# Substitutions in an antibody Fv designed against a bacterial nucleotidyltransferase domain-containing protein

Target sequence: MDQAAAINLARQYKSCVQRLIEDAELIMFGSFAKGSFTDDSDIDIAIIVAEMQGDYFDIVPKLWELRGEIDSRIEPVMIEKNFDPSGFLAEVERTGIRI

Starting Fv: VH: QVQLQQSGPELVKPGASVKISCKASGYTFASYAMNWVKQRPGQGLEWIGRIDGDEDNINYSEKFKGKATLTADKSSSTAYMHLSSLTSVDSAVYFCARDRLGYNNKEAISYWGQGTSVTVSS VL: DILLTQSPAILSVSPGERVSLSCRASQSVSIFLHWYQQRTNGSPRPLIKYSKFLSSGIPSRFSGSGSGTDFTLNINSVESEDIADYFCQQSYSSPYTFGAGTKLELK

Predicted complex (target, then binder):
Amino acid sequence: MDQAAAINLARQYKSCVQRLIEDAELIMFGSFAKGSFTDDSDIDIAIIVAEMQGDYFDIVPKLWELRGEIDSRIEPVMIEKNFDPSGFLAEVERTGIRI
Amino acid sequence: QVQLQQSGPELVKPGASVKISCKASGYTFASYAMNWVKQRPGQGLEWIGRIDGDEDNINYSEKFKGKATLTADKSSSTAYMHLSSLTSVDSAVYFCARDRLGYNNKEAISYWGQGTSVTVSS
Amino acid sequence: DILLTQSPAILSVSPGERVSLSCRASQSVSIFLHWYQQRTNGSPRPLIKYSKFLSSGIPSRFSGSGSGTDFTLNINSVESEDIADYFCQQSYSSPYTFGAGTKLELK
Repeated sequence: MDQAAAINLARQYKSCVQRLIEDAELIMFGSFAKGSFTDDSDIDIAIIVAEMQGDYFDIVPKLWELRGEIDSRIEPVMIEKNFDPSGFLAEVERTGIRI
Repeated sequence: QVQLQQSGPELVKPGASVKISCKASGYTFASYAMNWVKQRPGQGLEWIGRIDGDEDNINYSEKFKGKATLTADKSSSTAYMHLSSLTSVDSAVYFCARDRLGYNNKEAISYWGQGTSVTVSS
Repeated sequence: DILLTQSPAILSVSPGERVSLSCRASQSVSIFLHWYQQRTNGSPRPLIKYSKFLSSGIPSRFSGSGSGTDFTLNINSVESEDIADYFCQQSYSSPYTFGAGTKLELK
């Protein structure tokens, strides 16, 4: 699977996620975004939300369930847009491909 | 490719200290967390602690406070674990293992180093 | 600390058999329970994340289930390459904790 195929899968995943989190922004990052992927690489997807409201333990299982509709290589991670103390979001934005 | 290359085996005397290194490649080191895990034969796996690559957040298991000190060098993409005042119970294989810095830091660990054997003998 | 209790400690099976490995948490960890395979002299290898989601590259004969306190790893038809130690790990609460493992052997 190449980068173009991974981007297409990420776009399909975005459609599913937005049924759950209407305003979610998605960035594909990691090896598929950098072009260093292998046959065993995950499709890393950052799911960026404006504000997290106590539903984390309910939402995360649903995000993982949704990957089953698309591709089991998808690995979602949630990030809060306005709280980036480690710089992880900034790095994802710098190196990733916005979906 | 994400790779975690650990320093070689250590054979030391009781009371000594060791510093284990974990060199990361294939990702932006400062933006991810590094875990350290102890494995003794027949004892399973014990989580020692977790450090962000930029050293902003360091968490230790209570059992390892005073025994382990975690540091990281962003410029060399290397995490370190210093173990002090070694005794026979510190003889183990020690792993570094990376996870993502997502919301609430409850991510699964995906990448593991090859392990570093530490043997404490009198 | 959340205690994870794995059973059985050792499981001997013939190739092609279906096996189930148990992990029980001393308190709820929701779905934040992960499974690892460790072959002799190897590093832990992610098998299943968040109770039931296969890691990339893991054969479909592996599956997981459970939520809260009771979790199961299944291998539908054991192959010789599956000989390893299997560990559960929770990431719900600090400190992260591991089960003591199940050693899978072939007869």

Numbering is sequential along each chain and follows no antibody scheme. Binder residues carry the prefix VH or VL, and unprefixed residues belong to the target.

The site on this nucleotidyltransferase domain-containing protein combines exposed hydrophobic side chains with acidic patches. In the starting model, VL covers a helical face bearing Y56, F57, V60, P61, W64 and E65. CDR-H3 reaches the strand residues D44, E75, V77 and M78, while CDR-H1 meets F88 and E91.

All structures and binding outcomes here come from prediction, not measurement. Each variant is built on the incumbent, the best design so far, and compared with it.

## VL S55R

The predicted grip of the VL S55R variant on the target loosens. The original CDR-L2 serine has no persistent target contact, and the arginine variant cannot be placed reliably. A long, charged side chain may be hard to accommodate here, but the contacts do not establish a cause.

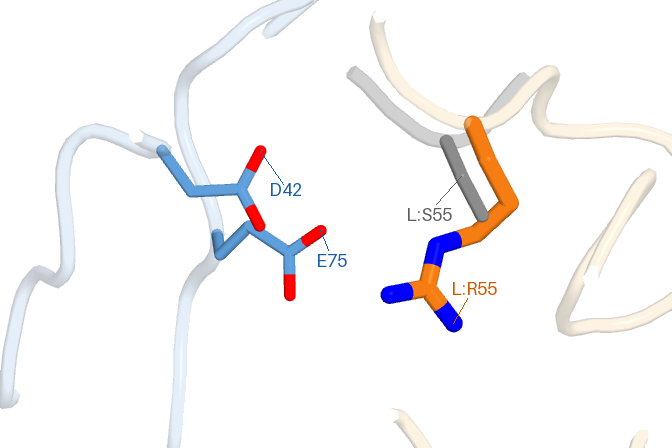
VL S55R with target D42 and E75, showing the old side chain in gray, the new one in orange and target residues in blue. Dashes in these pictures mark polar contacts in a single prediction; the text counts only contacts that most of the models share.

## VL Y50W

Set against the incumbent, VL Y50W is predicted to be a much weaker binder. The CDR-L2 tyrosine rests against W64, whereas tryptophan leaves the binding mode uncertain. The larger indole may not fit the space beside the target's own tryptophan.

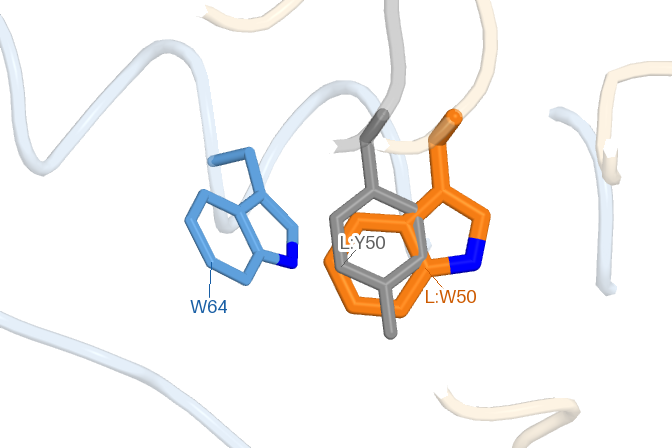
VL Y50W with target W64.

## VH Y103L

The computed effect of VH Y103L on binding is neutral, and tyrosine stays. At this CDR-H3 position both residues contact M52, Y56, M78 and E80, and both use their backbone to hydrogen-bond with Y56 and M78. In this arrangement, an aliphatic side chain apparently serves as well as a ring.

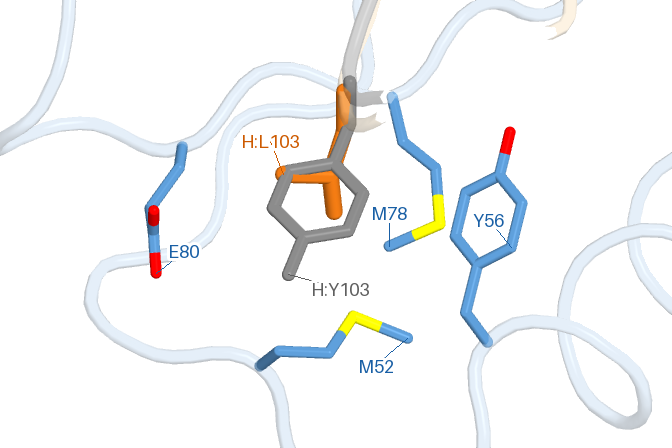
VH Y103L with target M52, Y56, M78 and E80.

## VH L101G

The modelled verdict on VH L101G is that it destabilizes binding. The CDR-H3 leucine lies against F88, and with glycine no dependable complex emerges. Glycine removes the side chain altogether and frees the backbone, either of which could unsettle the loop.

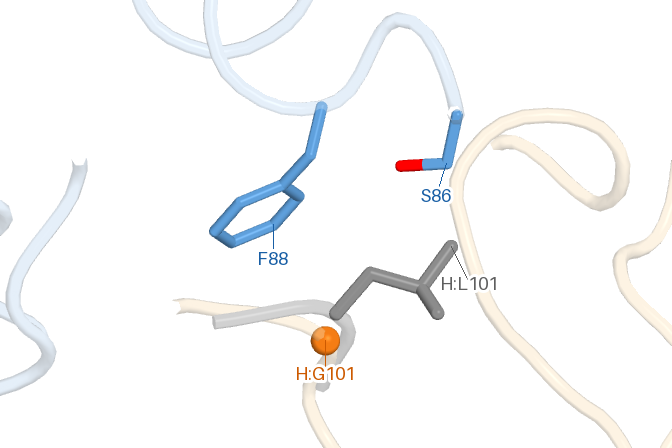
VH L101G with target S86 and F88.

## VH T28S/A30V/E107S

VH T28S/A30V/E107S is flagged for a large predicted loss of affinity. In CDR-H1 of the incumbent, VH T28 packs and hydrogen-bonds with E91, and VH A30 grazes S86. In CDR-H3, VH E107 contacts V77. The variant has no well-defined placement on the target, and the loss cannot be assigned to any one change.

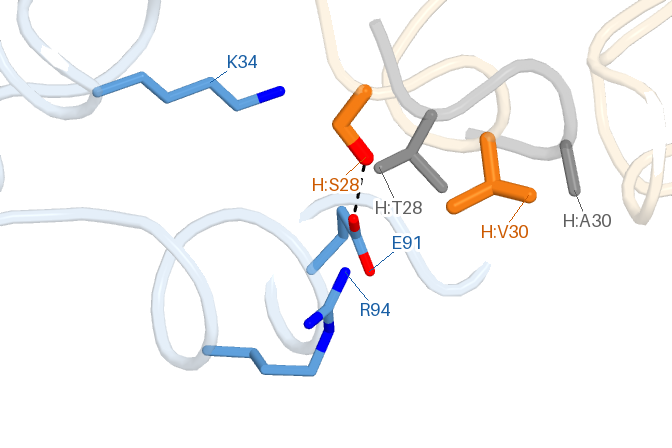
VH T28S/A30V with target K34, E91 and R94.

## VH L101S

Placed in the incumbent, VH L101S shifts predicted binding very favorably and is carried forward. Leucine contacts F88, while the smaller serine contacts both V77 and F88.

Its CDR-H3 neighbors also adjust. The VH G102 backbone gains a hydrogen bond to S86, and VH Y103 gains packing against I79. VH R100 moves its salt bridge from D44 to E75, giving up its packing on E75 and its hydrogen bond to that residue's backbone. Since glycine is unfavorable, a plausible reading is that a small side chain lets the loop settle differently without the flexibility that comes from having none.

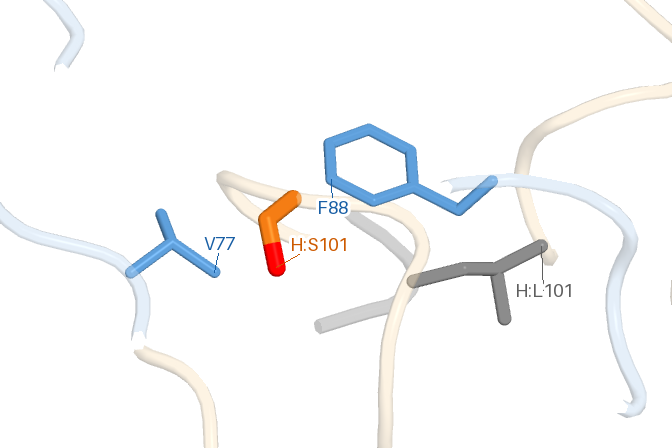
VH L101S with target V77 and F88, the old binder superimposed on the new pose.

## VH R100K

With VH R100K, the modelled grip neither tightens nor loosens, and the change is not retained. Arginine forms a salt bridge with E75 and a hydrogen bond to the P76 backbone. Lysine instead pairs with D42, D44 and E75 and packs against D44, so either cation suits this acidic cluster.

Elsewhere, the backbones of VH G26 and VL L54 gain hydrogen bonds to K34 and R67, while VL S30 and VL S56 lose theirs to the backbones of F57 and D40. These exchanges may roughly cancel.

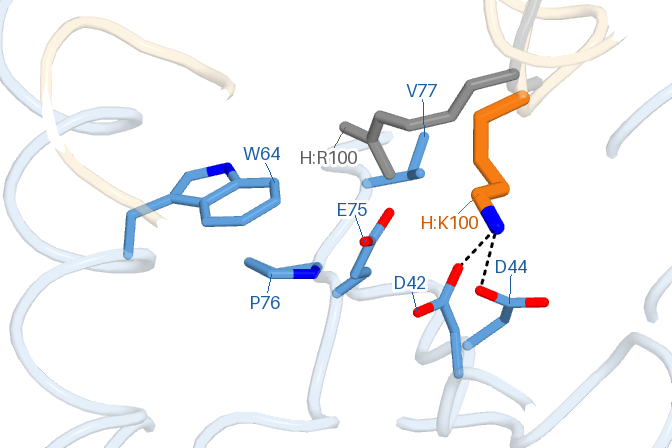
VH R100K with target D42, D44, W64, E75, P76 and V77.

## VH Y32G/VH N57K/VL Y50F

Relative to the incumbent, VH Y32G/VH N57K/VL Y50F is expected to bind much more weakly. VH Y32 packs against F88, but its glycine replacement only brushes S86. VH position 57, in CDR-H2, has no lasting contact before or after, and VL F50 keeps W64 while adding V60.

VH S101 also loses V77 and VL F32 loses V60, although VH R100 regains its salt bridge with D44. Removing the ring beside F88 is a plausible cause of the decline, but this variant does not isolate it.

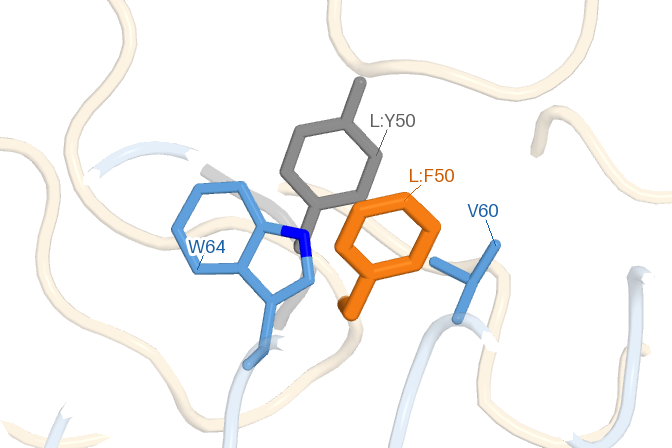
VL Y50F with target V60 and W64.

## VH D52E

The predicted effect of VH D52E on binding is strongly detrimental. The CDR-H2 aspartate scarcely reaches S86, whereas the longer glutamate packs against it. VL S30 loses its hydrogen bond to the F57 backbone, but that also happens in the neutral VH R100K variant. The contacts do not explain so large a penalty.

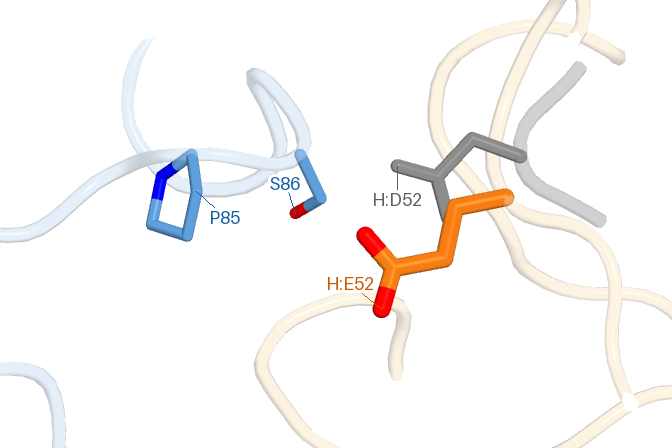
VH D52E with target P85 and S86.

## VL S30K

The computed verdict on VL S30K is neutral for binding, so the incumbent stands. The CDR-L1 serine hydrogen-bonds to the F57 backbone, while lysine packs against F57 and forms salt bridges with D55 and D58. The charges are complementary, but the cost of desolvating them and losing the hydrogen bond may offset the benefit.

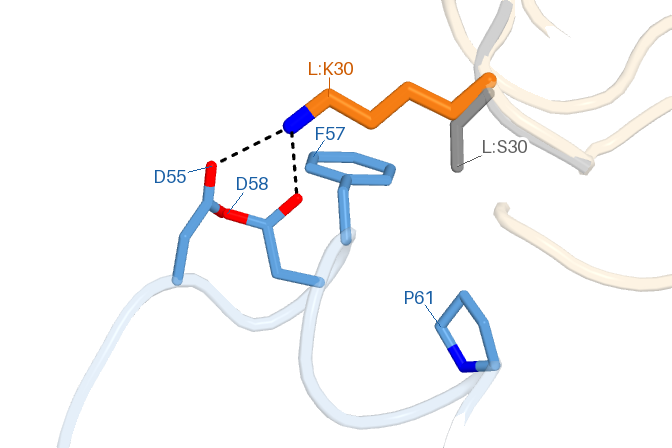
VL S30K with target D55, F57, D58 and P61.

## VL F32S

VL F32S registers as making little difference to predicted affinity and is not kept. The CDR-L1 phenylalanine contacts Y56, F57 and V60, whereas serine only skims F57. VL S30 trades its hydrogen bond to F57 for packing, VL L54 gains a backbone hydrogen bond to R67, and VL S56 loses its bond to D40. Despite its broad contact, the ring appears dispensable in this background.

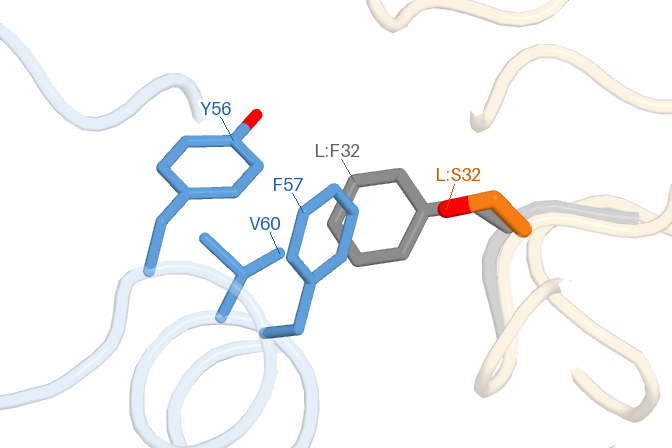
VL F32S with target Y56, F57 and V60.

## VL K49R

Introduced into the incumbent, VL K49R shifts modelled binding unfavorably. This framework lysine forms salt bridges with D42 and E75 and packs against W64 and E75. Arginine keeps the W64 contact and the E75 bridge, but loses D42 and comes close to the positively charged R67. Poorer charge pairing and repulsion probably both contribute.

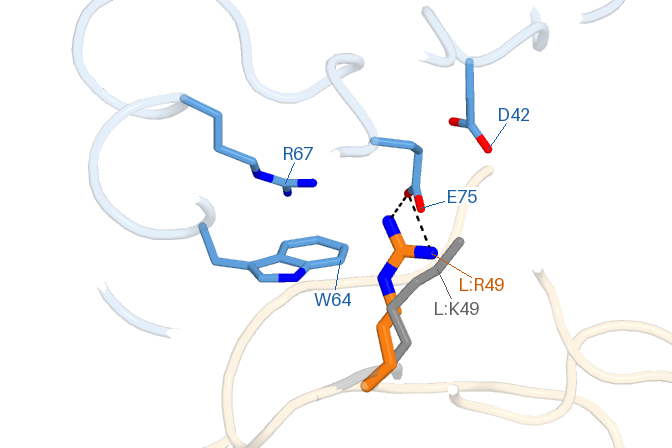
VL K49R with target D42, W64, R67 and E75.

## VL Y92D

The grip of the VL Y92D variant is predicted to loosen. The CDR-L3 tyrosine leans on F57, while aspartate finds no stable partner. VH K106 also loses Y56, VL F32 loses V60, and VL S30 loses its hydrogen bond to F57. A short, charged side chain seems a poor substitute for a ring on this hydrophobic face.

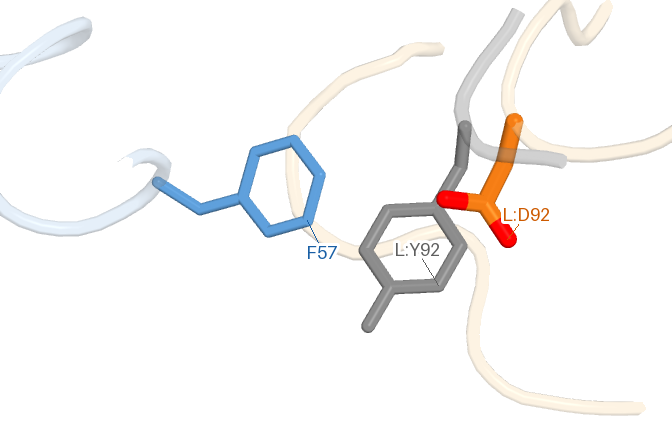
VL Y92D with target F57.

## VH Y32T

Compared with the incumbent, VH Y32T is a much weaker predicted binder. The CDR-H1 tyrosine contacts F88, and threonine has no sustained contact with the target.

In CDR-H3, hydrogen bonds disappear from VH R100 to P76, VH G102 to S86 and VH Y103 to E80. New salt bridges from VH R100 to D42 and D44 do not rescue the variant. The ring may therefore both cover F88 and support the neighboring loop, which also fits the earlier variant containing VH Y32G.

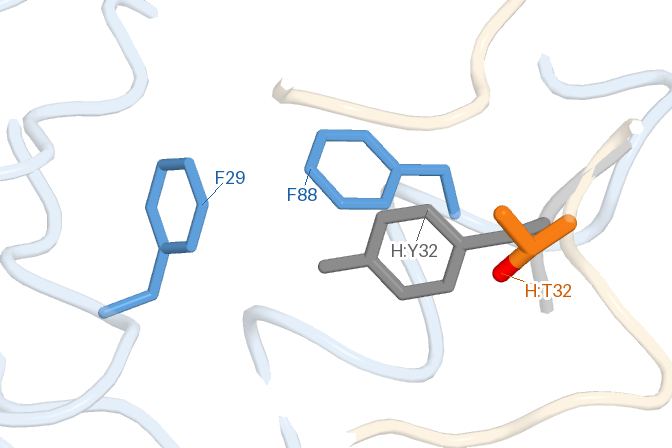
VH Y32T with target F29 and F88.

## VH Y103L in the VH S101 background

The computed effect of VH Y103L on binding is now strongly detrimental. In this incumbent, tyrosine packs against I79, F83 and F88 and hydrogen-bonds to the backbones of E80 and F83. Leucine returns to the earlier contacts with M52, Y56 and M78.

VH S101 loses V77, VH G102 loses S86, and the VH R100 salt bridge reverts from E75 to D44. Leucine thus seems to undo the arrangement gained with VH L101S, which would explain why the same change is neutral in the starting design.

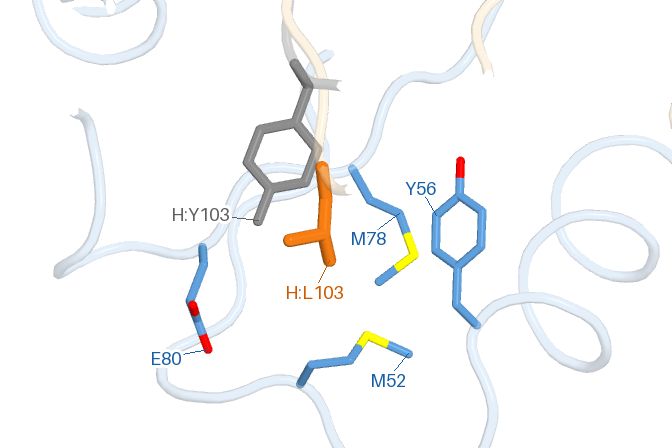
VH Y103L with target M52, Y56, M78 and E80, the old binder superimposed on the new pose.

## VL I31S

The predicted verdict on VL I31S is that it stabilizes binding, and this variant becomes the incumbent. Both residues contact P61 from CDR-L1. With serine, VL F32 also reaches P61 and the VL L54 backbone hydrogen-bonds to R67, while VL S56 loses its bond to D40. The smaller side chain may let the loop sit more snugly against the helix.

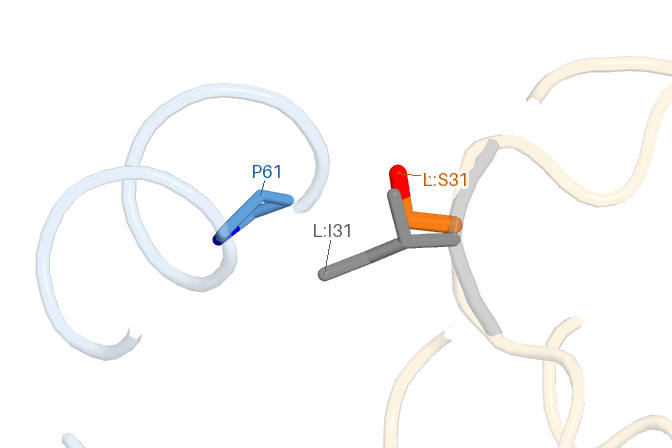
VL I31S with target P61.

## VH Y32F/VH G102P/VL F53Y

VH Y32F/VH G102P/VL F53Y is flagged for a large drop in computed affinity. VH F32 preserves the F88 contact. In CDR-L2, VL Y53 keeps W64, E65 and R67 and adds a hydrogen bond to the E65 backbone. VH P102 packs against S86 and F88 in place of glycine's backbone hydrogen bond to S86, and VH S101 loses V77.

Proline restricts the backbone and lacks an amide hydrogen, making it a reasonable suspect, but none of these changes is tested alone.

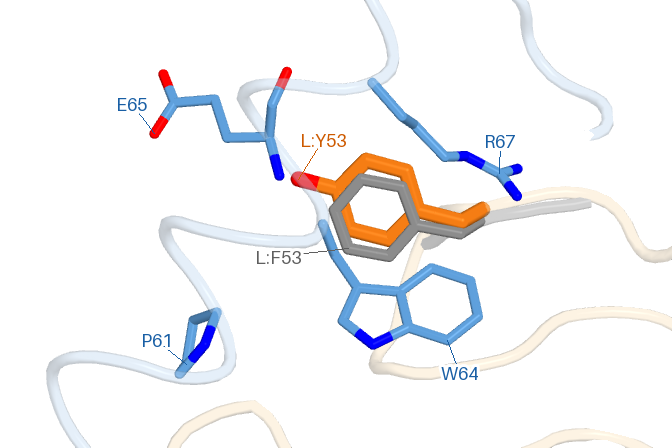
VL F53Y with target P61, W64, E65 and R67.

## VH S31I/VH R100K/VL S30K

Placed in the incumbent, VH S31I/VH R100K/VL S30K shifts predicted binding favorably, and all three changes are kept. In CDR-H1, VH S31 contacts E91, and isoleucine extends that packing to F88. VH K100 exchanges arginine's hydrogen bonds to the E75 and P76 backbones for salt bridges with D42 and D44, retaining the one with E75. VL K30 replaces the hydrogen bond to F57 with packing and pairs with D55 and D58. Elsewhere, the VH G26 backbone gains a bond to K34, and VL F53 loses R67.

Each lysine is neutral alone in an earlier incumbent, and the isoleucine is never tested alone. The gain could reflect added hydrophobic contact, the combination or the changed background.

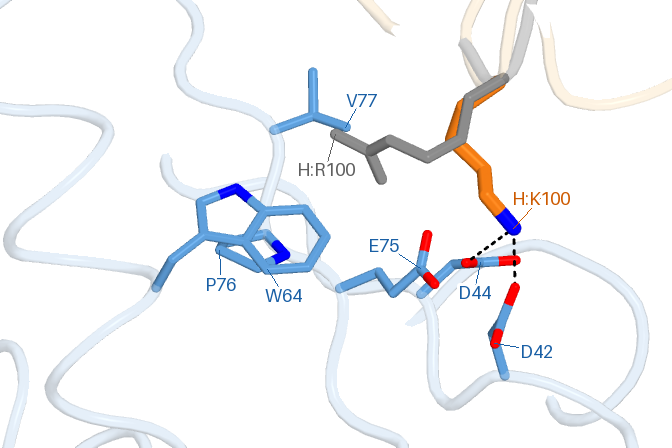
VH R100K with target D42, D44, W64, E75, P76 and V77.

## The design carrying VH S31I/R100K/L101S and VL S30K/I31S

Best design overall: VH: QVQLQQSGPELVKPGASVKISCKASGYTFAIYAMNWVKQRPGQGLEWIGRIDGDEDNINYSEKFKGKATLTADKSSSTAYMHLSSLTSVDSAVYFCARDKSGYNNKEAISYWGQGTSVTVSS VL: DILLTQSPAILSVSPGERVSLSCRASQSVKSFLHWYQQRTNGSPRPLIKYSKFLSSGIPSRFSGSGSGTDFTLNINSVESEDIADYFCQQSYSSPYTFGAGTKLELK

This Fv is predicted to bind far better than the starting design, and its interface is modelled with confidence.

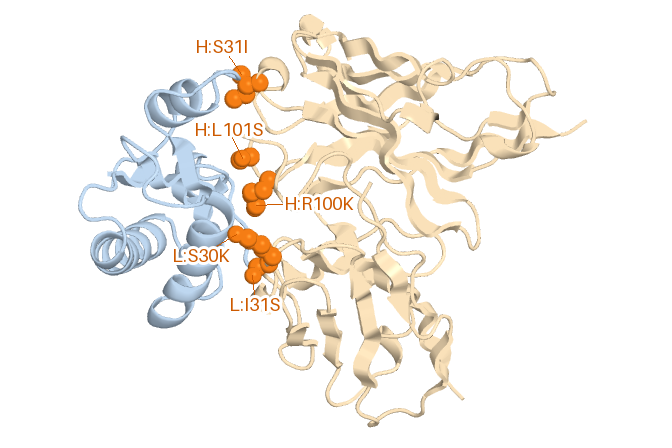
The whole final complex, with the target in pale blue, the binder in pale orange and side chains that differ from the start as orange spheres.

## What the target wants from a binder

Around V77, F83 and F88, the predictions favor a closely fitted CDR-H3 supported by CDR-H1. Serine at VH 101 gives the largest gain and works with tyrosine at VH 103 and a ring at VH 32. The best design also keeps glycine at VH 102 and places isoleucine at VH 31, although the evidence for both comes from combined changes.

At the acidic cluster of D42, D44 and E75, the models accept lysine or arginine at VH 100 but prefer lysine at VL 49, near R67. Along the helical face, they favor tyrosine at VL 50 against W64, tyrosine at VL 92 against F57 and a small serine at VL 31 against P61. Lysine at VL 30 complements D55 and D58, though added salt bridges alone bring no predicted gain.

The predictions argue against glycine at VH 101, threonine at VH 32, arginine at VL 55, aspartate at VL 92 and, once VH S101 is present, leucine at VH 103. They also disfavor the seemingly conservative enlargements VH D52E, VL K49R and VL Y50W, suggesting that this site needs side chains of the right size as well as the right chemistry.